The target is a histidine kinase from Enterobacteriaceae, possibly a single domain of it.

Target sequence: MTTITLVNEKNSTGNPFSAHMLCEQRAIQEITYELLQSQQHVSNKDIIAKLIEKLETEKDVVQLDIYRNTLEAVLFQTPDDI

Starting binder: SPPPLKALIITFPDKNGREAMRATIYARFPSEAVERQAEELARREADEIERRYLLGSPSAWDAVMRMMLKVIRLIEAAQ

In silico complex, binder last:
Amino acid sequence: MTTITLVNEKNSTGNPFSAHMLCEQRAIQEITYELLQSQQHVSNKDIIAKLIEKLETEKDVVQLDIYRNTLEAVLFQTPDDI
Amino acid sequence: SPPPLKALIITFPDKNGREAMRATIYARFPSEAVERQAEELARREADEIERRYLLGSPSAWDAVMRMMLKVIRLIEAAQ
Repeated sequence: MTTITLVNEKNSTGNPFSAHMLCEQRAIQEITYELLQSQQHVSNKDIIAKLIEKLETEKDVVQLDIYRNTLEAVLFQTPDDI
Repeated sequence: SPPPLKALIITFPDKNGREAMRATIYARFPSEAVERQAEELARREADEIERRYLLGSPSAWDAVMRMMLKVIRLIEAAQ
């Protein structure tokens, strides 16, 4: 049964999976957390700006692909798919 | 003072009751009403994901990412 919990605390790690499947979701999670250390709220513009910054500095080809896919999702997200 | 930082944690079980997928959404919520709205949206999206996808598959992970972005937008719009 899917559970939903709201807590005051730092996130625990998720399950290990293939880098491609896990990393885009993790990127959103990590970027949001990072932004909330210095600002009260997070907007799509903030996430986009952070992703562009990471695309400019990241050297690992796999991680760059993750950031590109993540940026694409934020720019063109849709409520339904399939 | 600003509201505390919270984590909205969505956990999808495998067929053995262990964790198949997890999503965590960090936010400061402007009110308990927005907390309930975010939880309700997350519930609806998670139930849809469980119904439509093989949990752990690439398609399921893509749907989880879209859910996370929807919840983030709901919280932002409530600011």

The structures and binding effects described here are model predictions, and experiments might show something different.

## Design 1: Leu69→Val

The starting binder is the baseline until a design improves on it. Its Leu69, in the second helix, rests against the target's Ile28, Val74 and Gln77. Changing it to Val is predicted to diminish binding, and the model finds no reliable placement for the binder. Valine is shorter and less suited to helices, so it probably underfills this largely hydrophobic patch.

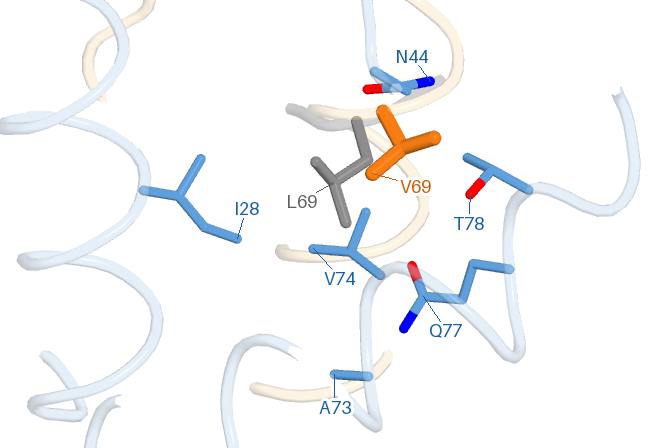
Leu69→Val near the target's Ile28, Val74 and Gln77, with the old side chain gray, the new one orange and target residues blue. Only one of the repeated predictions is pictured each time, with dashes for its possible hydrogen bonds; only those that persist from model to model count as bonds in the text.

## Design 2: Ala20→Leu and Ala27→Leu

The binder's Ala20 lies in a loop with no consistent target contact, while Ala27, in the second strand, grazes the target's Leu36. Enlarging both brings a large predicted loss. The complex becomes uncertain, perhaps through crowding, though neither change can be singled out.

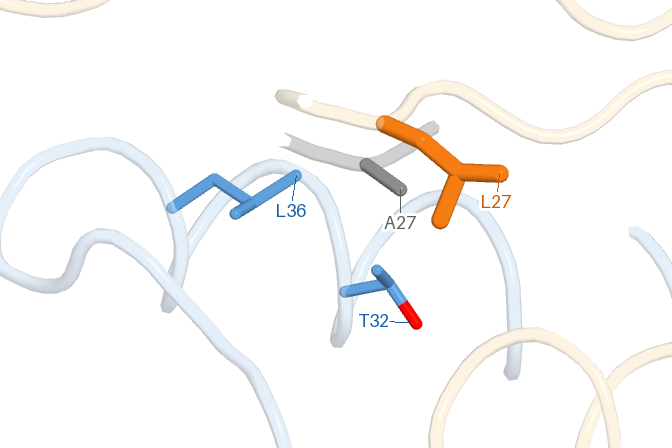
Ala27→Leu beside the target's Thr32 and Leu36.

## Design 3: Lys6→Leu and Arg73→Asn

Lys6, in the binder's first strand, lies against the target's Leu6 and Val7. Arg73, in its second helix, only brushes the target's Asn44 and Gln77. The pair of changes is predicted to diminish binding sharply, leaving no dependable docking arrangement. Each removes a long, positively charged side chain, and either could be responsible.

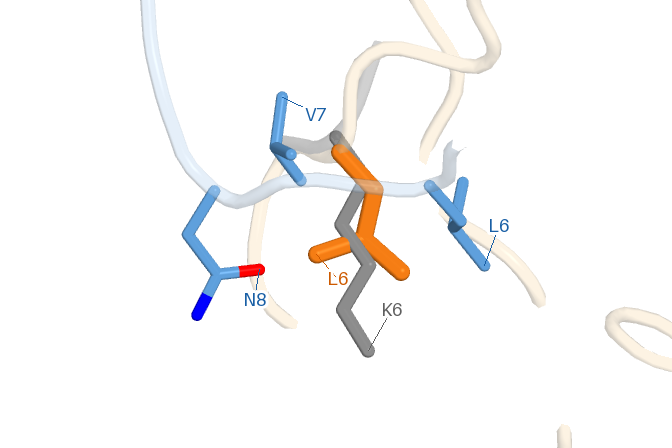
Lys6→Leu overlaid on the baseline pose, near the target's Leu6, Val7 and Asn8.

## Design 4: Tyr26→Gln and Arg28→Leu

On the binder's second strand, Tyr26 sits against the target's Gln29 and Tyr33. The nearby loop residue Arg28 hydrogen-bonds to the backbone of the target's Leu36 and contacts its Gln40. A large predicted loss follows, with the binder's position unresolved. The design gives up both an aromatic surface and a hydrogen-bonding side chain, so the cause could lie at either site.

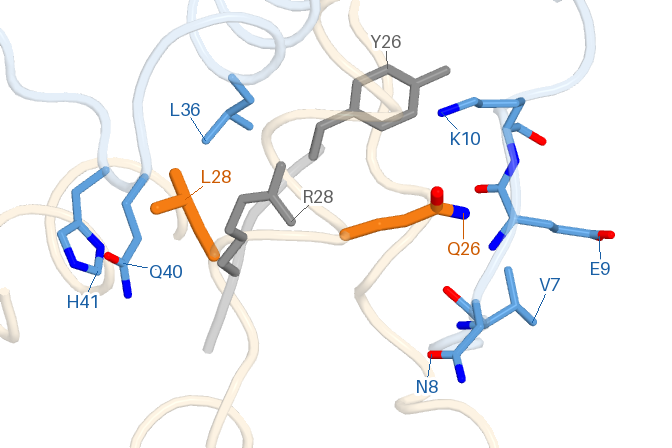
Tyr26→Gln and Arg28→Leu on the baseline pose, with the target's Glu9, Leu36 and Gln40.

## Design 5: Ile9→Val

The binder's Ile9 pairs its backbone with the target's Thr5, helping join the two proteins strand to strand. Trimming it to Val is predicted to diminish binding. No convincing complex emerges. Valine suits strands and can make the same backbone bond, so the contacts do not explain the result; lost side-chain packing is one possibility.

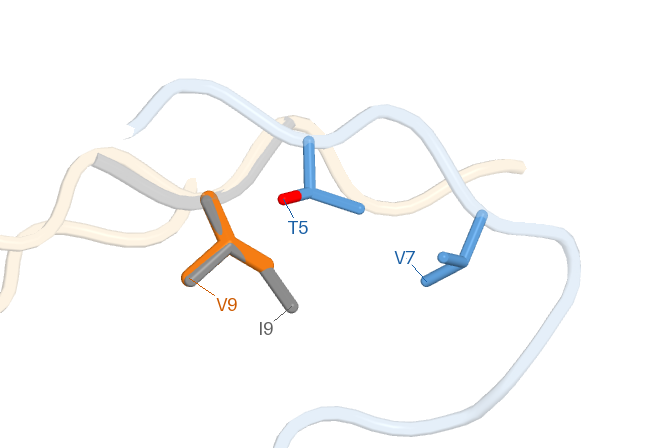
Ile9→Val placed on the baseline pose, opposite the target's Thr5 and Val7.

## Design 6: Tyr26→Ile and Lys70→Tyr

Here the binder's Tyr26, which meets the target's Gln29 and Tyr33, becomes aliphatic. Its Lys70, in the second helix and just in reach of the target's Gln77, becomes aromatic. The outcome is a steep predicted loss, without a trustworthy bound structure. Isoleucine may be a poor substitute for the flat ring, but the new tyrosine could also be at fault.

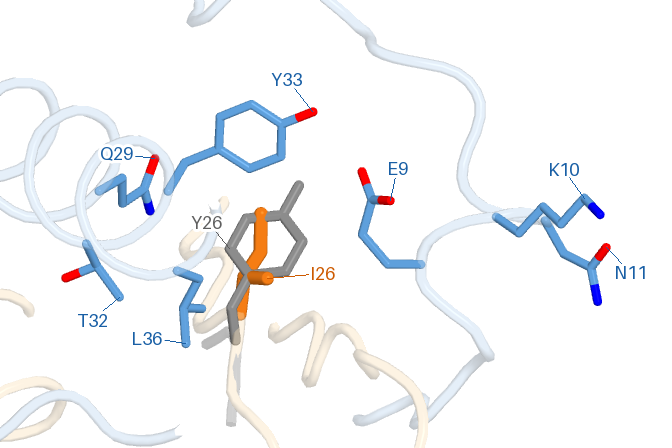
Tyr26→Ile near the target's Gln29, Thr32 and Tyr33.

## Design 7: Ala23→Pro and Glu35→Tyr

Ala23 is a binder loop residue in light contact with the target's Gln25, and Glu35, in the binder's first helix, leans on the target's Leu6. Together the changes are predicted to diminish binding greatly, and the model cannot settle on a pose. Proline restricts the loop while tyrosine replaces a charge with a bulky ring; their effects cannot be separated here.

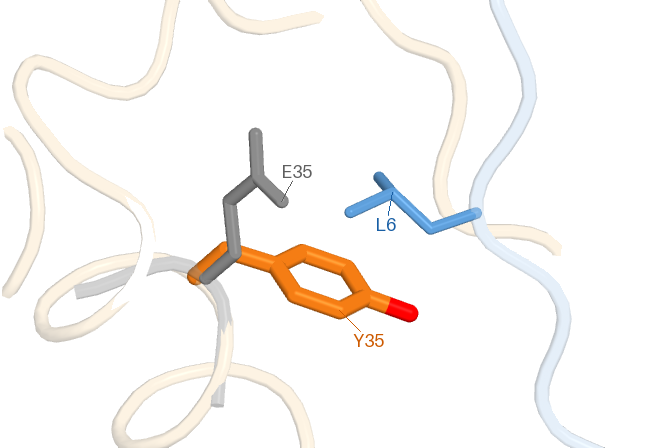
Glu35→Tyr superimposed on the baseline pose, next to the target's Leu6.

## Design 8: Ala7→Pro

In the first strand, the binder's Ala7 forms a backbone hydrogen bond with the target's Val7. Proline here produces a large predicted loss and no credible complex. It lacks a backbone NH and fits poorly within a sheet, so it probably breaks the pairing between the strands.

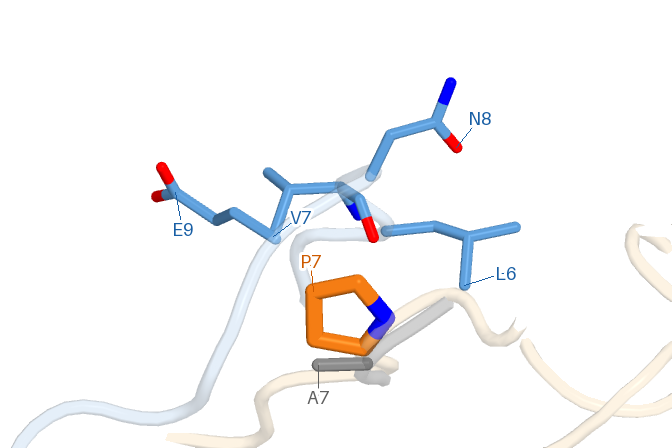
Ala7→Pro laid onto the baseline pose, facing the target's Leu6, Val7 and Asn8.

## Design 9: Arg43→Phe

From the binder's first helix, Arg43 hydrogen-bonds to the backbone of the target's Thr2 and lies along its Ile4. Phenylalanine is predicted to diminish binding severely, leaving the docking uncertain. A ring could in principle cover the isoleucine, but it cannot donate the hydrogen bond, which suggests that arginine's reach and polar tip matter.

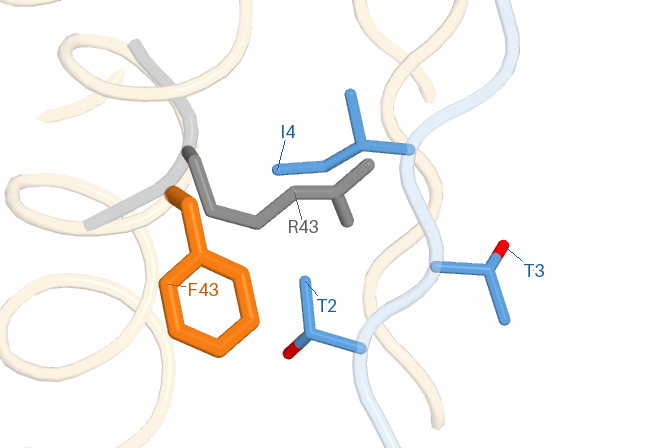
Arg43→Phe beside the target's Thr2, Thr3 and Ile4.

## Design 10: Tyr26→Trp and Phe29→Met

The binder's Tyr26 contacts the target's Gln29 and Tyr33, while its loop residue Phe29 covers the target's Leu6. With both replaced, predicted binding is essentially unchanged, and the baseline stays. Trp26 keeps the tyrosine's partners and also reaches the target's Glu9 and Pro16, whereas Met29 only skims the target's Leu6. The changes may offset each other, or both may be neutral. Unlike the designs with Gln or Ile at position 26, this one keeps a ring there, consistent with an aromatic preference.

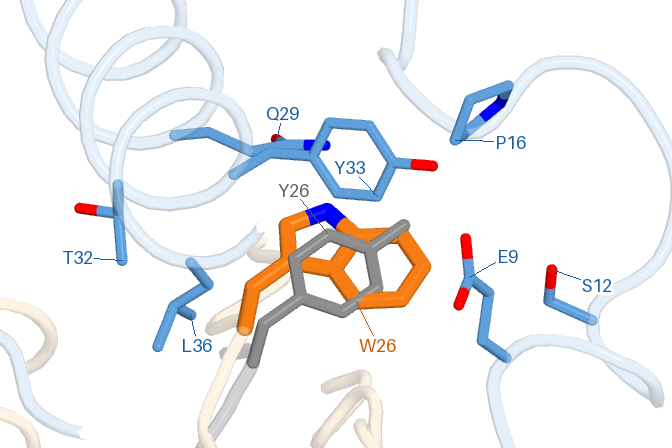
Tyr26→Trp among the target's Glu9, Pro16, Gln29 and Tyr33.

## Design 11: Arg28→Met and Glu50→Lys

The binder's Arg28 bonds to the backbone of the target's Leu36 and touches its Gln40. Glu50, in the binder's first helix, hydrogen-bonds to the target's Thr2. This combination gives a large predicted loss, and no well-defined complex forms in the model. Methionine cannot reproduce arginine's bond and lysine reverses glutamate's charge, so polar contacts may fail at either site or both.

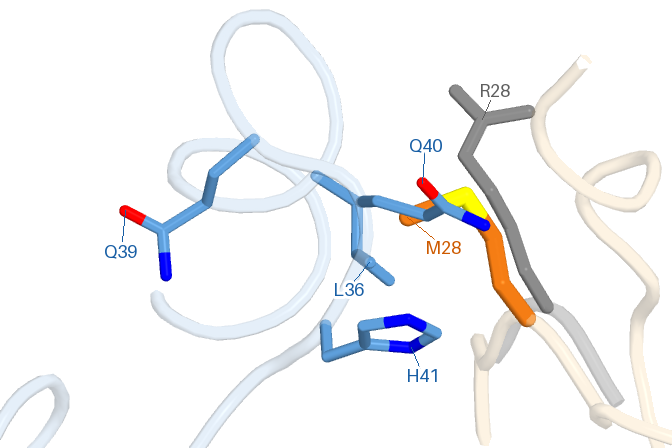
Arg28→Met on the baseline pose, near the target's Leu36, Gln40 and His41.

## Design 12: Pro58→Arg

Pro58 lies early in the binder's second helix and makes no lasting contact with the target. Arginine leaves predicted binding about where it was, and the change is not kept. The new side chain finds no regular partner either, which probably explains the tolerance.

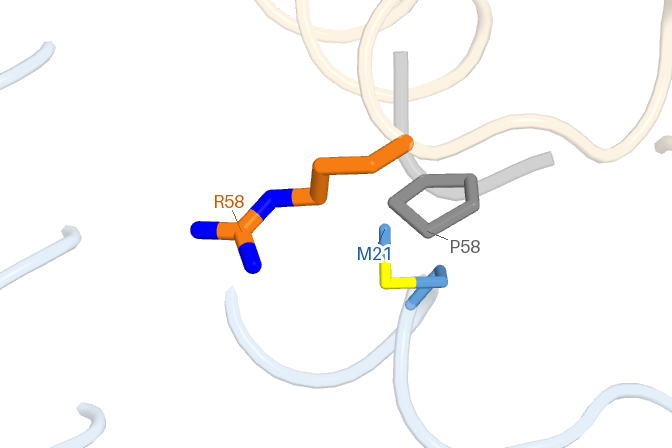
Pro58→Arg with the target's Met21.

## Design 13: Leu8→Ala

Leu8 projects from the binder's first strand onto the target's Ile4 and Leu6. Cutting it back to Ala is predicted to diminish binding heavily. The binder no longer docks with any certainty. Alanine can still pair its backbone, so the strand probably needs hydrophobic side-chain packing as well as hydrogen bonds.

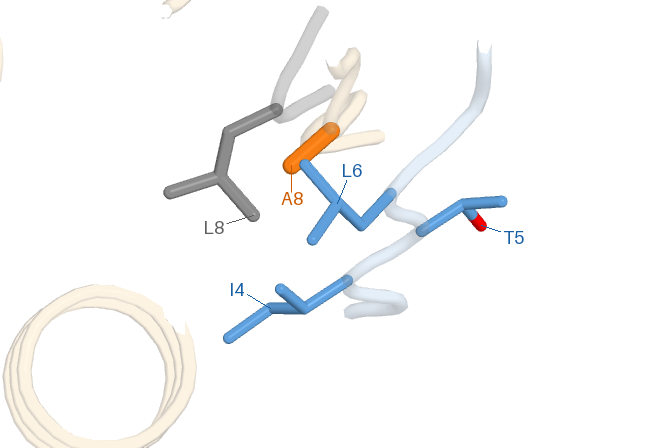
Leu8→Ala overlaid on the baseline pose, opposite the target's Ile4, Thr5 and Leu6.

## Design 14: Val64→Ala

The binder's Val64, in the second helix, makes only glancing contact with the target's Gln25. The change to Ala results in a large predicted loss and an unreliable pose. So slight a contact hardly accounts for this; valine may instead support the binder's own fold.

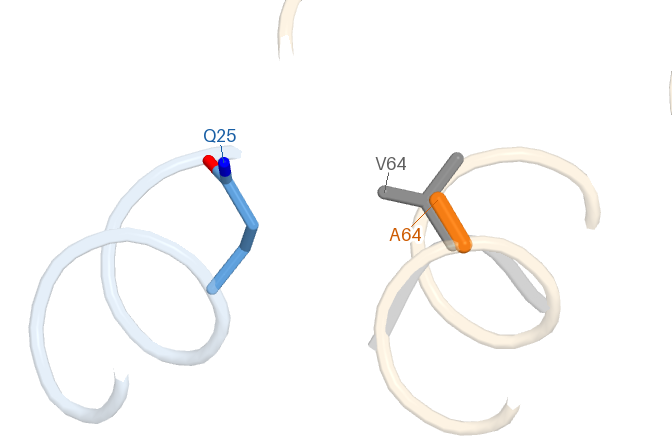
Val64→Ala near the target's Gln25.

## Design 15: Arg28→Glu

This design changes only the binder's Arg28, partner to the target's Leu36 backbone and Gln40. The predicted loss is large, with no secure placement of the binder. Like Leu and Met, Glu cannot donate a side-chain hydrogen bond to a backbone carbonyl. That missing donor could explain all of these results, although only this design isolates the position.

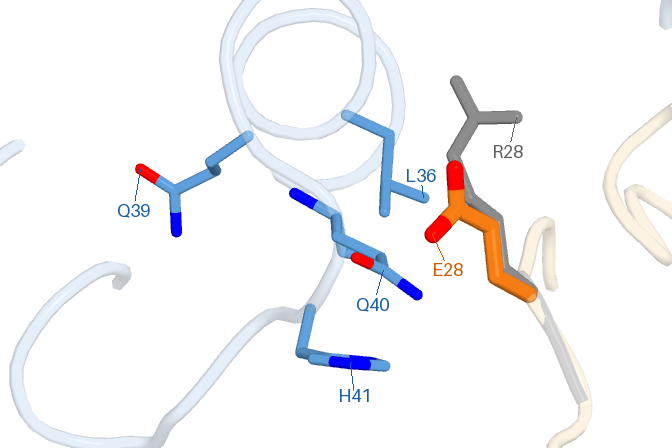
Arg28→Glu set on the baseline pose, beside the target's Leu36, Gln39 and Gln40.

## Design 16: Ala27→Met

Ala27, the binder strand residue at the edge of the target's Leu36, now changes alone. Methionine is predicted to diminish binding drastically, and the bound arrangement is left in doubt. Together with the earlier design containing Leu27, this suggests there is little room here, even for a flexible side chain.

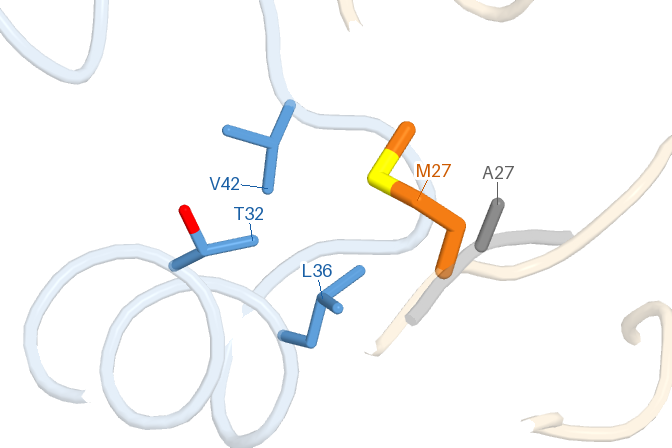
Ala27→Met near the target's Thr32, Leu36 and Val42.

## Design 17: Trp61→His

Trp61, in the binder's second helix, rests on the target's Met21, Leu22 and Gln25. Histidine is predicted to boost binding, and this design becomes the baseline. His61 keeps the contact with the target's Leu22 and meets its His20, while leaving Met21 and Gln25. A smaller, more polar ring may fit this partly polar surface more comfortably, though the contacts alone do not establish why.

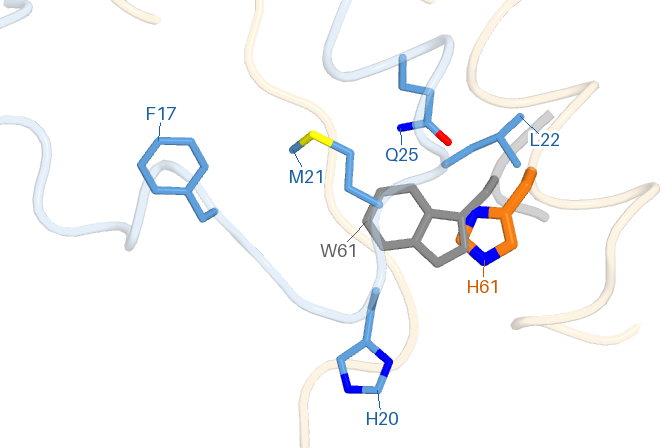
Trp61→His among the target's His20, Met21, Leu22 and Gln25.

## Design 18: Ala23→Pro and Leu69→Phe

In the baseline carrying His61, the binder's Ala23 grazes the target's Gln25, and its Leu69 sits against the target's Ile28, Ala73, Val74 and Gln77. The two changes bring a large predicted gain, and both are carried forward.

Phe69 retains leucine's partners and adds packing and a backbone hydrogen bond with the target's Asn44. Pro23 still only brushes the target's Gln25. Elsewhere, the binder's His61 now contacts the target's Glu24 and Gln25, and its Glu39 reaches the target's Ile4. Hydrogen bonds disappear between the binder's Glu19 and the target's Ser18, and between the binder's Arg22 and the target's Asn15 and Gln25.

Fuller packing at position 69 would fit the earlier predicted loss with Val, but proline may contribute by stiffening the loop, and neither change is tested alone. Pro23 also appeared in design 7, so that predicted loss may reflect Tyr35 or the different surroundings.

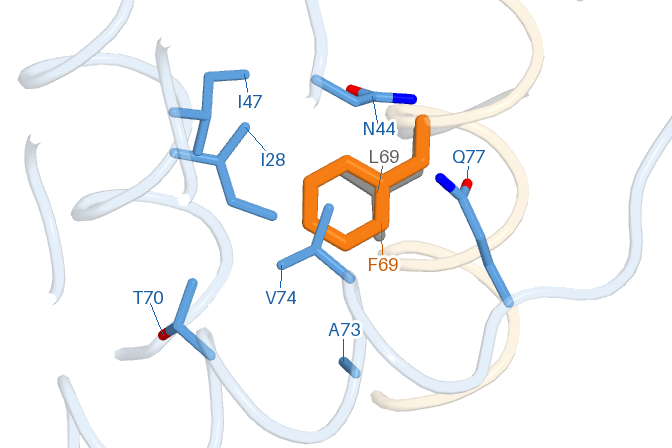
Leu69→Phe surrounded by the target's Ile28, Asn44, Ala73, Val74 and Gln77.

## Design 19: Arg73→Met

In the new baseline, the binder's Arg73 hydrogen-bonds to the target's Gln77 and Thr78 backbone and lies against its Pro79. Methionine is predicted to diminish binding, so arginine stays. Met73 contacts the target's Asn44 instead, and the hydrogen bonds are gone. A long donor side chain seems to suit this target loop; the shorter Asn tried earlier is consistent with that, though it came with another change.

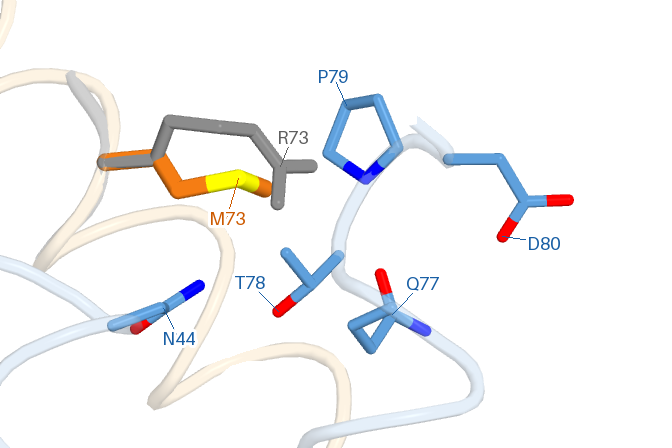
Arg73→Met near the target's Asn44, Gln77, Thr78 and Pro79.

## What the predictions favor

The best design overall is design 18, which combines Ala23→Pro, Trp61→His and Leu69→Phe. It shows a large predicted gain over the starting binder, with a confidently modelled interface.

Final binder: SPPPLKALIITFPDKNGREAMRPTIYARFPSEAVERQAEELARREADEIERRYLLGSPSAHDAVMRMMFKVIRLIEAAQ

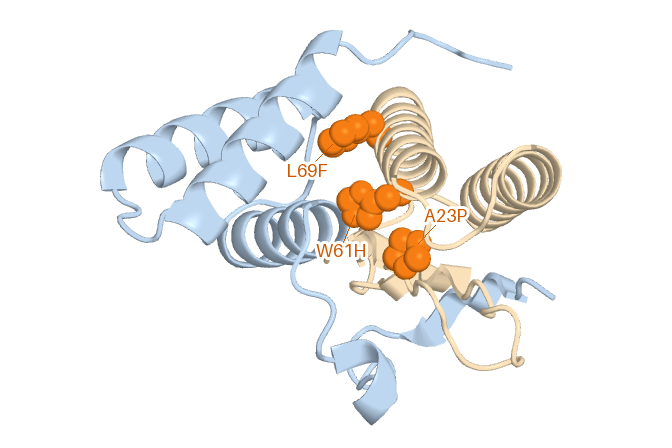
The final complex, with the target pale blue, the binder pale orange and side chains that differ from the start as orange spheres.

The predictions favor a binder that pairs with the target's N-terminal strand while packing against its helices. Binder residues 5, 7, 9 and 11 bond backbone to backbone with the target's Glu9, Val7, Thr5 and Thr3. Along this binder strand, the model prefers Ile over Val at 9 and a substantial hydrophobic side chain at 8, over the target's Leu6.

On the binder's second helix, Met65, Met68 and Phe69 gather around the target's Ile28. The best combination has a large hydrophobic ring at 69, the smaller histidine ring at 61 and proline at loop position 23. An aromatic at binder position 26 appears to suit the target's Gln29 and Tyr33, though the evidence comes from paired changes. Arginines at binder positions 28, 43 and 73 are favored, probably because they reach the target's backbone at Leu36, Thr2 and Thr78.

The predictions argue against replacing those arginines with side chains that cannot donate hydrogen bonds, putting proline in the paired strand, enlarging the binder's Ala27, or shrinking its Leu8, Val64 or the residue at 69.